Side-chain changes in a minibinder against a LAGLIDADG homing endonuclease domain

The target is the homing endonuclease LAGLIDADG domain-containing protein from Candidatus Wolfebacteria bacterium.

Target sequence: MQNLTKKQSSNQQNLIEEQIKTGHNTNKEIETDPNYIIWLINSYGSFGFTSSGLYRNKIPTFQLKMTVNKIKFLEQIRNYLGLKNKIYKYHYQDKDKSKREPQAILIIRDFKQLKDIIIPFFYKKLTGEKRSQFIKWLEKIGHDPEVSDRFKSLYRLYKLGAYDTNPQFTEKFKD

Starting minibinder sequence: EYHLDQAGDAIANMEGVPPGLHFQMIDLYQDVEQSFEDLDEDRKRRMDALLQQAVEVIANGGDEEDLERYDRQLRRVLQ

Predicted complex (target, then binder):
Amino acid sequence: MQNLTKKQSSNQQNLIEEQIKTGHNTNKEIETDPNYIIWLINSYGSFGFTSSGLYRNKIPTFQLKMTVNKIKFLEQIRNYLGLKNKIYKYHYQDKDKSKREPQAILIIRDFKQLKDIIIPFFYKKLTGEKRSQFIKWLEKIGHDPEVSDRFKSLYRLYKLGAYDTNPQFTEKFKD
Amino acid sequence: EYHLDQAGDAIANMEGVPPGLHFQMIDLYQDVEQSFEDLDEDRKRRMDALLQQAVEVIANGGDEEDLERYDRQLRRVLQ
């Protein structure tokens, strides 16, 4: 896996897609490969905000959402990132019932987890539309007055270049 | 002794609850989870009991007003 060229990286991405489609996750080396995690994020992840309903604060949130039959992939991502967050299952209550399968969601909104794990892992690894979403998310953390001051430092660290240069962040998921 | 993990599991597998209310329960649990270790033992016991009560009430047909009441009580424990 780690010796792949750019052409070999496309072949690995196809393998990962097949494993996700089948719900099969027996390849341990793929589980620990950062490219595997990045591909899952590009496919199933989002950077956004949830609200604390009673106080109406916006909380920066990273989410991974998959159908419940793929919950093992969420567990693998959680374990790779060193997290123990609960994975939540729910059903859509849609008038077109049966069109949506039950969902499993990994939700990360803890300040230290965002600062020390989520942002450092993804800062240099996302591309395309997901990277644009990630950068816009950081900008909104800094500029949206409904985001509490505690989280604003995530934006300030980004603007100061800390995620590029500070070993606290660059050493966590090296390579 | 503490049932924080059990409450999280109950919320994670909750069925029959409107999705909006279910997401509010998830948000409440994560707020509690993030603050829990910083509390003294008396506050931990009060937080744990309130969360268990909120989970049971919502699971048995409680609504947004019930959740808001428990959220206010939980926030007071953090004071």
């Amino acid at each position: 896996m780690q010796n792949l060229t750019k052409k070999q990286s496309s072949n690995q991405q196809n393998l990962i897609e097949e494993q996700i489609k089948t719900g099969h996750n027996t390849n341990k080396e793929i589980e620990t490969d950062p490219n595997y995690i990045i591909w899952l994020i590009n496919s199933y992840g989002s950077f956004g905000f949830t609200s604390s309903g009673l106080y109406r604060n916006k909380i920066p949130t990273f989410q991974l959402k998959m159908t419940v039959n793929k919950i093992k992939f969420l567990e693998q991502i959680r374990n790779y990132l060193g997290l123990k967050n609960k994975i939540y299952k729910y059903h859509y209550q849609d008038k077109d019932k049966s069109k949506r399968e039950p969902q499993a969601i990994l939700i990360i909104r803890d300040f230290k987890q965002l600062k020390d794990i989520i942002i450092p892992f993804f800062y240099k690894k996302l591309t395309g539309e997901k990277r644009s979403q990630f950068i816009k998310w950081l900008e909104k953390i800094g500029h949206d007055p409904e985001v509490s001051d505690r989280f604003k430092s995530l934006y300030r660290l980004y603007k100061l270049g800390a995620y590029d240069t500070n070993p606290q962040f660059t050493e966590k998921f090296k390579d | 002794e503490y049932h924080l993990d059990q409450a999280g599991d109950a919320i994670a597998n909750m069925e029959g609850v409107p999705p909006g209310l279910h997401f509010q329960m998830i948000d409440l649990y994560q707020d509690v989870e993030q603050s829990f270790e910083d509390l003294d033992e008396d506050r931990k016991r009060r937080m744990d009991a309130l969360l268990q009560q909120a989970v049971e009430v919502i699971a048995n047909g409680g609504d947004e007003e019930d959740l808001e009441r428990y959220d206010r009580q939980l926030r007071r424990v953090l004071q």

All structures, contacts and binding effects reported here were computed, and none was measured in an experiment.

The starting design served as the first baseline, and D71E was the only change made to it. Asp71, in the binder's helix 4, had rested against the target's Leu54. The variant ranked higher and became the baseline. Glu71 itself made only light contact with the target's Gly53. Elsewhere, binder Leu28 now met Leu54 and binder Asp31 hydrogen-bonded to Ser52, while binder Pro19 lost Gln93 and binder Arg75 lost Tyr55. These mixed shifts do not clearly explain the gain.

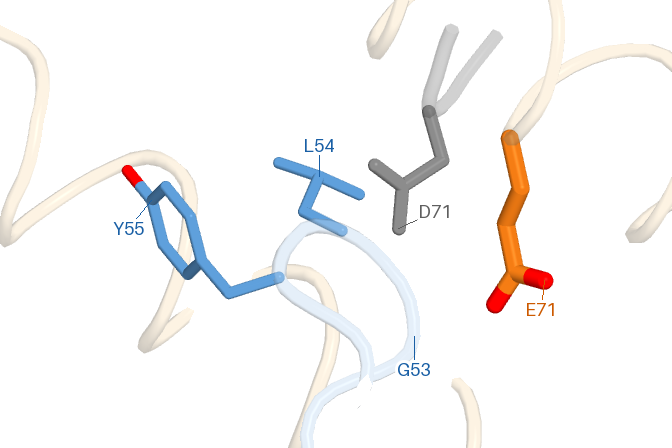
Close-up of D71E with the target's Gly53, Leu54 and Tyr55, showing the old side chain in gray, the new one in orange and the target's residues in blue. Throughout, dashed lines are the polar contacts of just the one model drawn; only those that persist from model to model count as bonds in the text.

The next variant carried D9P alone. Asp9, in helix 1, had formed a salt bridge with the target's Lys86. Predicted affinity was far lower, and the model no longer placed the binder reliably, so the baseline stayed as it was. Proline has no charge to offer Lys86 and fits poorly within a helix, and either property may account for the drop.

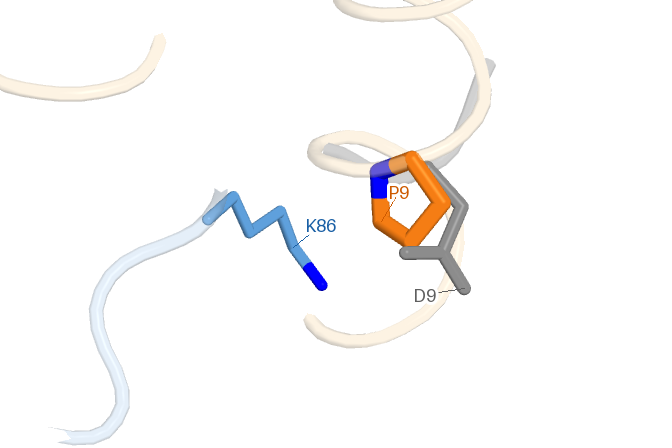
Close-up of D9P, laid onto the earlier design's pose, with the target's Lys86.

I26V, Y29L and R75K were then made together. In helix 2, Ile26 had lain against the target's Tyr88, and Tyr29 had only brushed Lys86 and Tyr88. In helix 4, the Arg75 side chain had hydrogen-bonded to the backbone of Gly53 and touched Leu54, despite sitting close to the like-charged Arg56. This variant ranked far lower and was not adopted. Without a dependable pose there were no new contacts to compare, and the drop cannot be assigned to any one of the three changes.

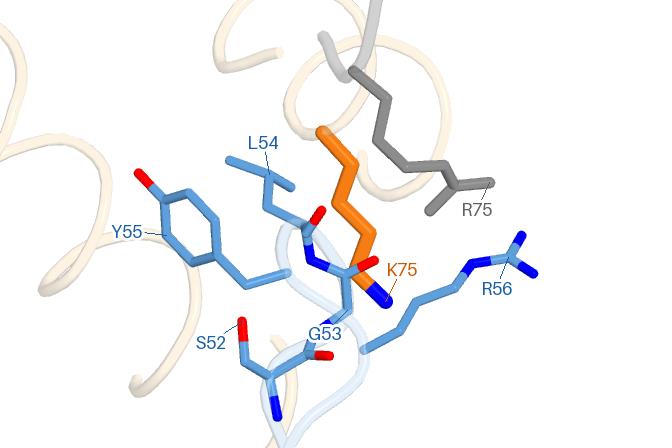
Close-up of R75K, laid onto the earlier design's pose, with the target's Ser52, Gly53, Leu54, Tyr55 and Arg56.

Another variant combined A12Y, L74P and L78E. Ala12, in helix 1, had touched the target's Tyr88 and shared a backbone-to-backbone hydrogen bond with Lys89. In helix 4, Leu74 had met Leu54, and Leu78 had met both Leu54 and Tyr55. Predicted affinity fell far below that of the baseline, which was retained, and again the binder could not be placed with confidence. Glutamate puts a charge where leucine had made nonpolar contact, which may have contributed, but the three effects were not separated.

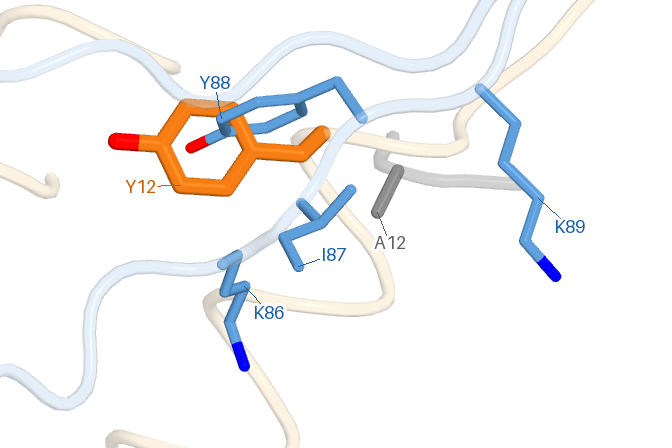
Close-up of A12Y, laid onto the earlier design's pose, with the target's Lys86, Ile87, Tyr88 and Lys89.

H22F and F23M changed two neighbors in helix 2. His22 had rested on the target's Tyr90, and Phe23 on Tyr90 and Ile105. The pair ranked higher, and both changes were carried forward. Phe22 now covered Tyr88, Lys89 and Tyr90, whereas Met23 made only light contact with Gln63, Ile105 and Ile107. Binder Pro18 gained Gln93, Pro19 gained Tyr90 and Ile26 gained Ile107. A nonpolar aromatic ring at position 22 probably suits this tyrosine-containing patch better than histidine, although the pair was tested only together.

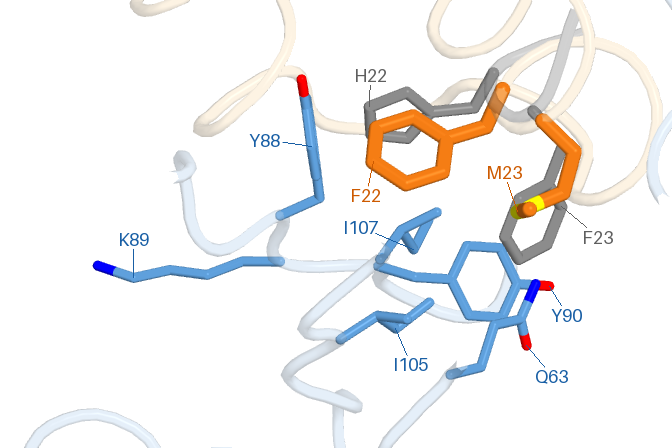
Close-up of H22F and F23M with the target's Gln63, Tyr88, Lys89, Tyr90, Ile105 and Ile107.

I11V and D27Y followed. Ile11, in helix 1, had touched the target's Tyr88. Asp27, in helix 2, had formed a salt bridge with Arg109 and a hydrogen bond to it from the binder's backbone. With both changes, predicted affinity was higher, and the variant became the baseline. Val11 kept Tyr88. Tyr27 gave up the salt bridge but kept the backbone hydrogen bond, and it lay against both Thr50 and Arg109. The backbone of binder Val17 also gained a hydrogen bond to Tyr90. The larger aromatic side chain may have made up for the lost charge pair, since binder Asp31 still offered Arg109 a negative partner.

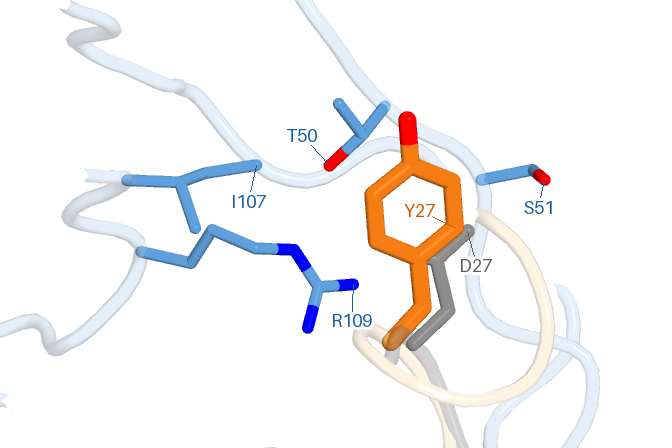
Close-up of D27Y with the target's Thr50, Ser51, Ile107 and Arg109.

A12N, L74F and L78M were tested as a set. The old residues held the contacts already described: Ala12 with the target's Tyr88 and the backbone of Lys89, Leu74 with Leu54, and Leu78 with Leu54 and Tyr55. The variant ranked lower, leaving the baseline in place. Asn12 kept Tyr88, and its side chain hydrogen-bonded to the backbones of Ile87 and Lys89. Phe74 kept Leu54, while Met78 kept only Tyr55. Binder Met47 gained Leu54, but Val11 lost Tyr88 and Glu15 lost His91. Asparagine's greater size may have disturbed helix 1, though the other changes could also have contributed.

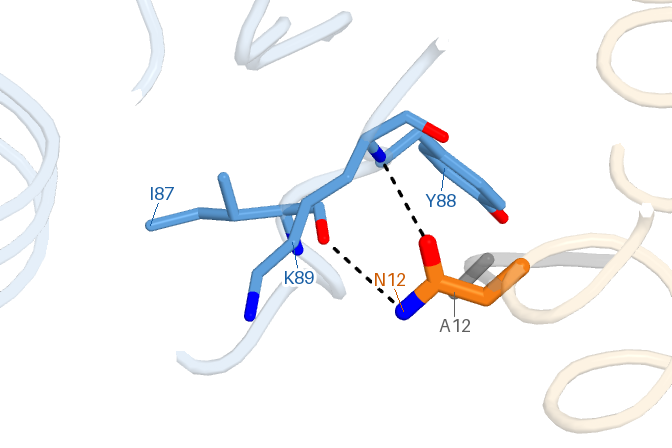
Close-up of A12N with the target's Ile87, Tyr88 and Lys89.

The next variant, F22H with Y27D, restored the starting residues at two positions. Phe22 had covered the target's Tyr88, Lys89 and Tyr90, and Tyr27 had touched Thr50 and Arg109. Predicted affinity was lower, and neither change was kept. His22 met only Tyr90, and Asp27 retained just the backbone hydrogen bond to Arg109, without regaining its salt bridge. Binder Val17 lost its bond to Tyr90, and binder Gln30 lost its side-chain bond to the backbone of Ile107. Losing two aromatic surfaces at once is a likely reason, with the share of each unresolved.

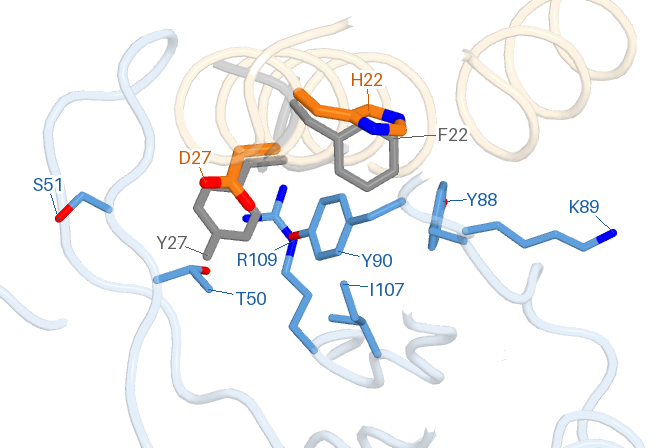
Close-up of Y27D and F22H with the target's Thr50, Ser51, Tyr88, Lys89, Tyr90, Ile107 and Arg109.

V11W and Q30E were paired next. Val11 had touched the target's Tyr88, and the Gln30 side chain had hydrogen-bonded to Arg109 and to the backbone of Ile107. This pair ranked lower, so the baseline did not change. Trp11 only grazed Tyr88, Glu30 hydrogen-bonded to Tyr88 instead of its former partners, and the backbone bond from binder Val17 to Tyr90 disappeared. Tryptophan may simply be too large for position 11, but the glutamate could also have cost affinity in the prediction.

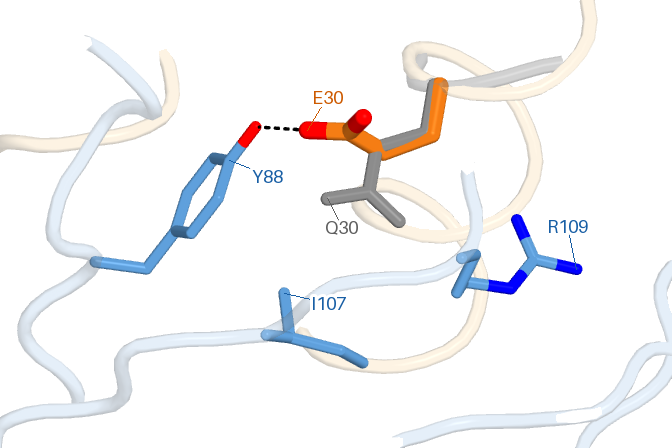
Close-up of Q30E with the target's Tyr88, Ile107 and Arg109.

G8Y and Q34K came together. Gly8, in helix 1, had made slight contact with the target's Lys86 and Tyr88, and Gln34, in helix 2, had rested against Asp110. Predicted affinity was far lower, the binding pose became unreliable, and the baseline was kept. Tyrosine is much larger than glycine and may not have fitted so close to the target. The lysine's part is unclear, since its charge is opposite to that of Asp110.

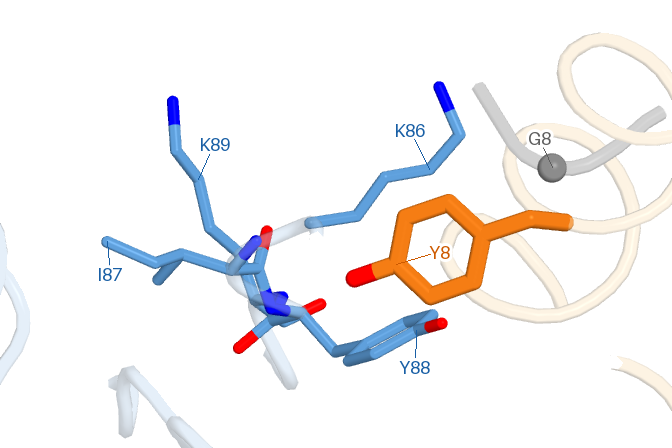
Close-up of G8Y, laid onto the earlier design's pose, with the target's Lys86, Ile87, Tyr88 and Lys89.

D5N was tested alone. Asp5, in helix 1, had formed a salt bridge with the target's Lys86. The variant ranked far lower and was set aside. Asn5 still hydrogen-bonded to Lys86, but farther along the interface binder Asp31 lost Tyr55 and binder Arg75 lost Leu54. Asparagine is similar in size to aspartate but neutral, so the missing charge is the likeliest reason.

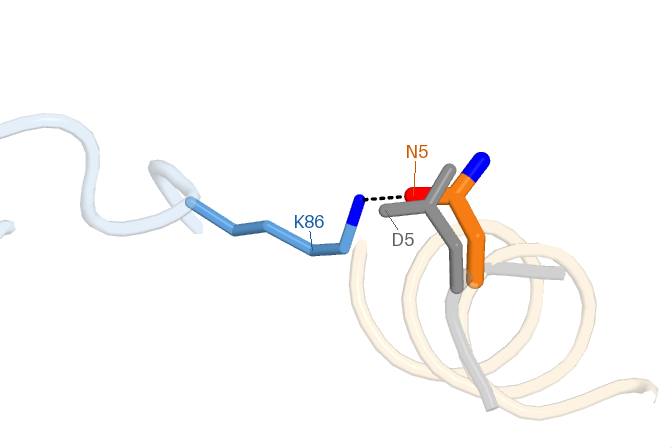
Close-up of D5N with the target's Lys86.

A12L and F22W both introduced larger side chains. Ala12 had touched the target's Tyr88 and bonded through its backbone to that of Lys89, and Phe22 had covered Tyr88, Lys89 and Tyr90. Predicted affinity was far lower, and the baseline stood. Trp22 kept all of its predecessor's contacts and added Ile105. Leu12 kept Tyr88, but the backbone bond to Lys89 was gone, as was the salt bridge from binder Asp5 to Lys86. The added bulk may have pushed helix 1 out of place, though which change was responsible is unknown.

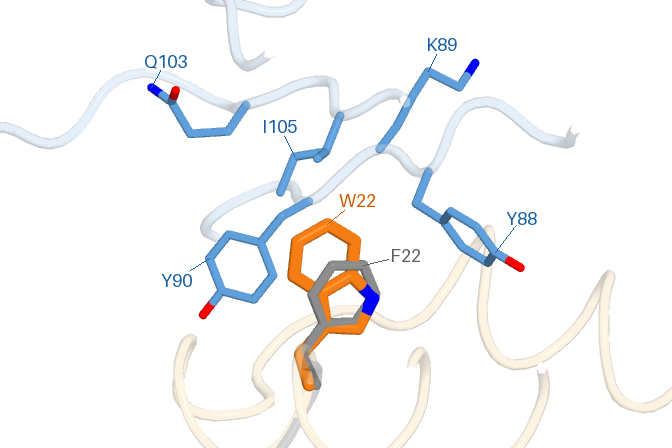
Close-up of F22W with the target's Tyr88, Lys89, Tyr90, Gln103 and Ile105.

V17A, D31M and L78A were combined in the following variant. Val17, in a loop, had supplied a backbone hydrogen bond to the target's Tyr90. Asp31 had paired with Arg109 and touched Leu54 and Tyr55, which Leu78 also touched. The combination ranked far lower, gave no trustworthy pose and was not adopted. Methionine cannot form a salt bridge with Arg109, a plausible part of the loss, but the other two changes may have added to it.

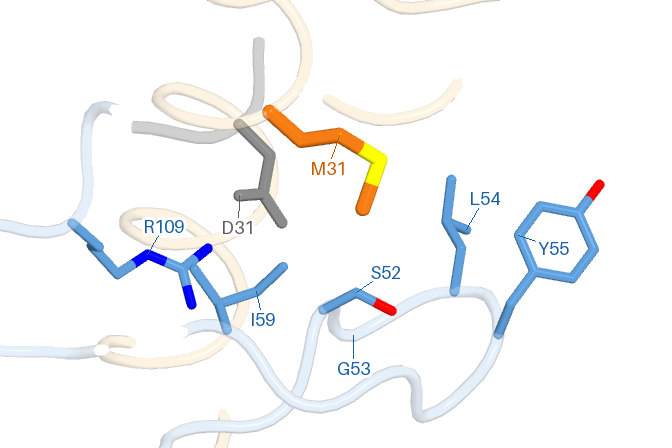
Close-up of D31M with the target's Ser52, Gly53, Leu54, Tyr55, Ile59 and Arg109.

Y29N, Q34M and M47L formed another set. Tyr29 had lain against the target's Lys86 and Gln34 against Asp110, while Met47, in helix 3, had no steady contact. Predicted affinity was lower, and the baseline remained. Asn29 hydrogen-bonded to Tyr88, Met34 made only light contact with Ile59, Arg109, Asp110 and Arg150, and Leu47 still had no steady partner. A nonpolar methionine may suit the charged surroundings of position 34 poorly, but the set does not isolate it.

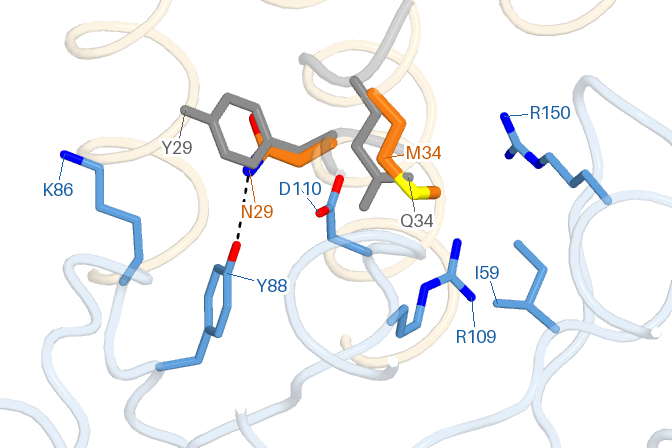
Close-up of Q34M and Y29N with the target's Ile59, Lys86, Tyr88, Arg109, Asp110 and Arg150.

P19Y, M23F and E71D were introduced together, the latter two restoring starting residues. Pro19, in helix 2, had touched the target's Tyr90, Met23 had touched Ile105, and Glu71 had touched Gly53. The variant ranked higher, and all three changes entered the baseline. Tyr19 met Tyr90 and Tyr92, hydrogen-bonded to Lys65, and formed a backbone hydrogen bond to Tyr90. Phe23 covered Ile105 and Ile107, while Asp71 made only light contact with Gly53 and Leu54. Tyrosine's larger, aromatic and partly polar side chain offers a likely reason, though its effect was not isolated.

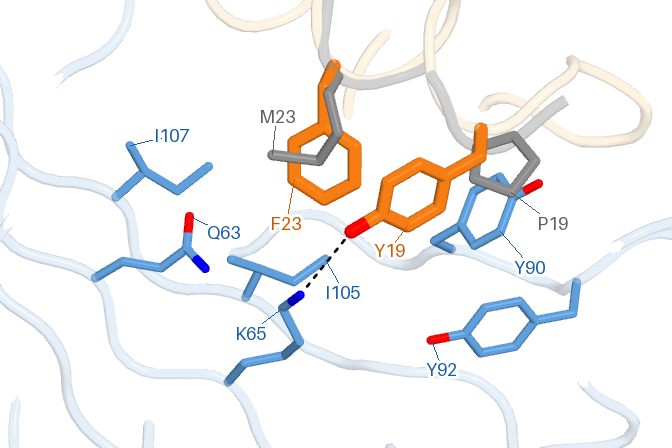
Close-up of P19Y and M23F with the target's Gln63, Lys65, Tyr90, Tyr92, Ile105 and Ile107.

Y27H, Y29N and Q30N altered one stretch of helix 2. Tyr27 had rested on the target's Thr50 and Arg109, Tyr29 on Lys86, and the Gln30 side chain had bonded to Arg109 and the backbone of Ile107. Predicted affinity was lower, so the baseline was unchanged. His27 kept its predecessor's contacts and added a side-chain hydrogen bond to the backbone of Ser51. Asn29 and Asn30 both hydrogen-bonded to Tyr88, but Asn30 lost both of glutamine's bonds, and binder Phe23 lost Ile107. Asparagine is shorter than glutamine and may not reach the same partners.

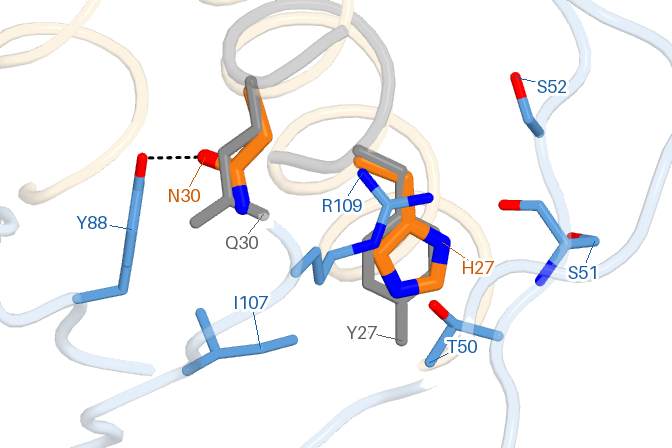
Close-up of Y27H and Q30N with the target's Thr50, Ser51, Ser52, Tyr88, Ile107 and Arg109.

D9A and V11F changed helix 1. Asp9 had formed its salt bridge with the target's Lys86, and Val11 had touched Tyr88. The variant ranked far lower and was not carried forward. Ala9 and Phe11 each made only slight contact with those same residues, while binder Gln34 exchanged Asp110 for a hydrogen bond to Arg150. Alanine has no charge to pair with Lys86, which probably mattered, although the phenylalanine may have contributed.

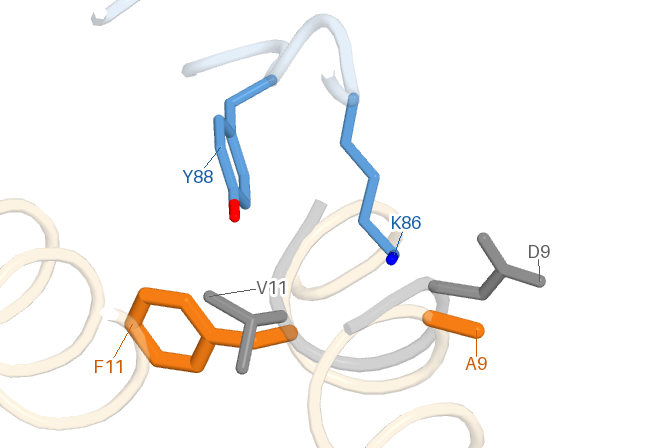
Close-up of V11F and D9A with the target's Lys86 and Tyr88.

The best design overall was the variant that brought in P19Y, M23F and E71D. Its predicted affinity was far higher than that of the starting design, from which it differs by only I11V, P19Y, H22F and D27Y.

Final minibinder sequence: EYHLDQAGDAVANMEGVPYGLFFQMIYLYQDVEQSFEDLDEDRKRRMDALLQQAVEVIANGGDEEDLERYDRQLRRVLQ

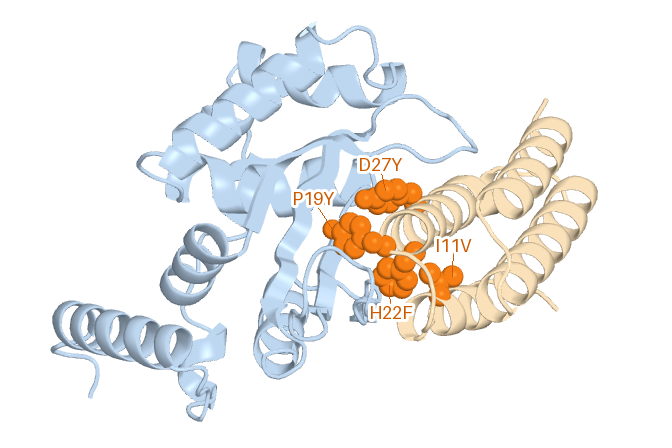
The whole final complex, with the target in pale blue, the binder in pale orange and the side chains that differ from the start shown as orange spheres.

Taken together, the predictions favor a binder that offers this target negative charge at one end of the interface and aromatic surface across its middle. Binder positions 5 and 9 should stay acidic to pair with the target's Lys86. The single changes D5N and D9P each carried a large predicted cost, and D9A did so alongside V11F. Position 11 appears to need a modest aliphatic side chain against Tyr88: valine appeared in an improved variant, while tryptophan and phenylalanine appeared in poorer ones. Alanine remains the safest choice at position 12, as asparagine, leucine and tyrosine all appeared in lower-ranked sets.

In helix 2, the predictions favor tyrosine at position 19, near Lys65, Tyr90 and Tyr92, phenylalanine at 22, over Tyr88 to Tyr90, and tyrosine at 27, beside Thr50 and Arg109. Each was supported only in combination with other changes. Position 23 is less settled, since methionine and phenylalanine both appeared in improved variants. Glutamine at 30, aspartate at 31 and glutamine at 34 are best kept for their polar or charged surroundings. Leucine at 78 suits Leu54 and Tyr55, and every set that replaced it ranked lower. Position 71 tolerated both aspartate and glutamate. The main things to avoid are neutralizing the acids that face Lys86, adding bulk to the part of helix 1 closest to the target, and giving up the aromatic side chains of helix 2.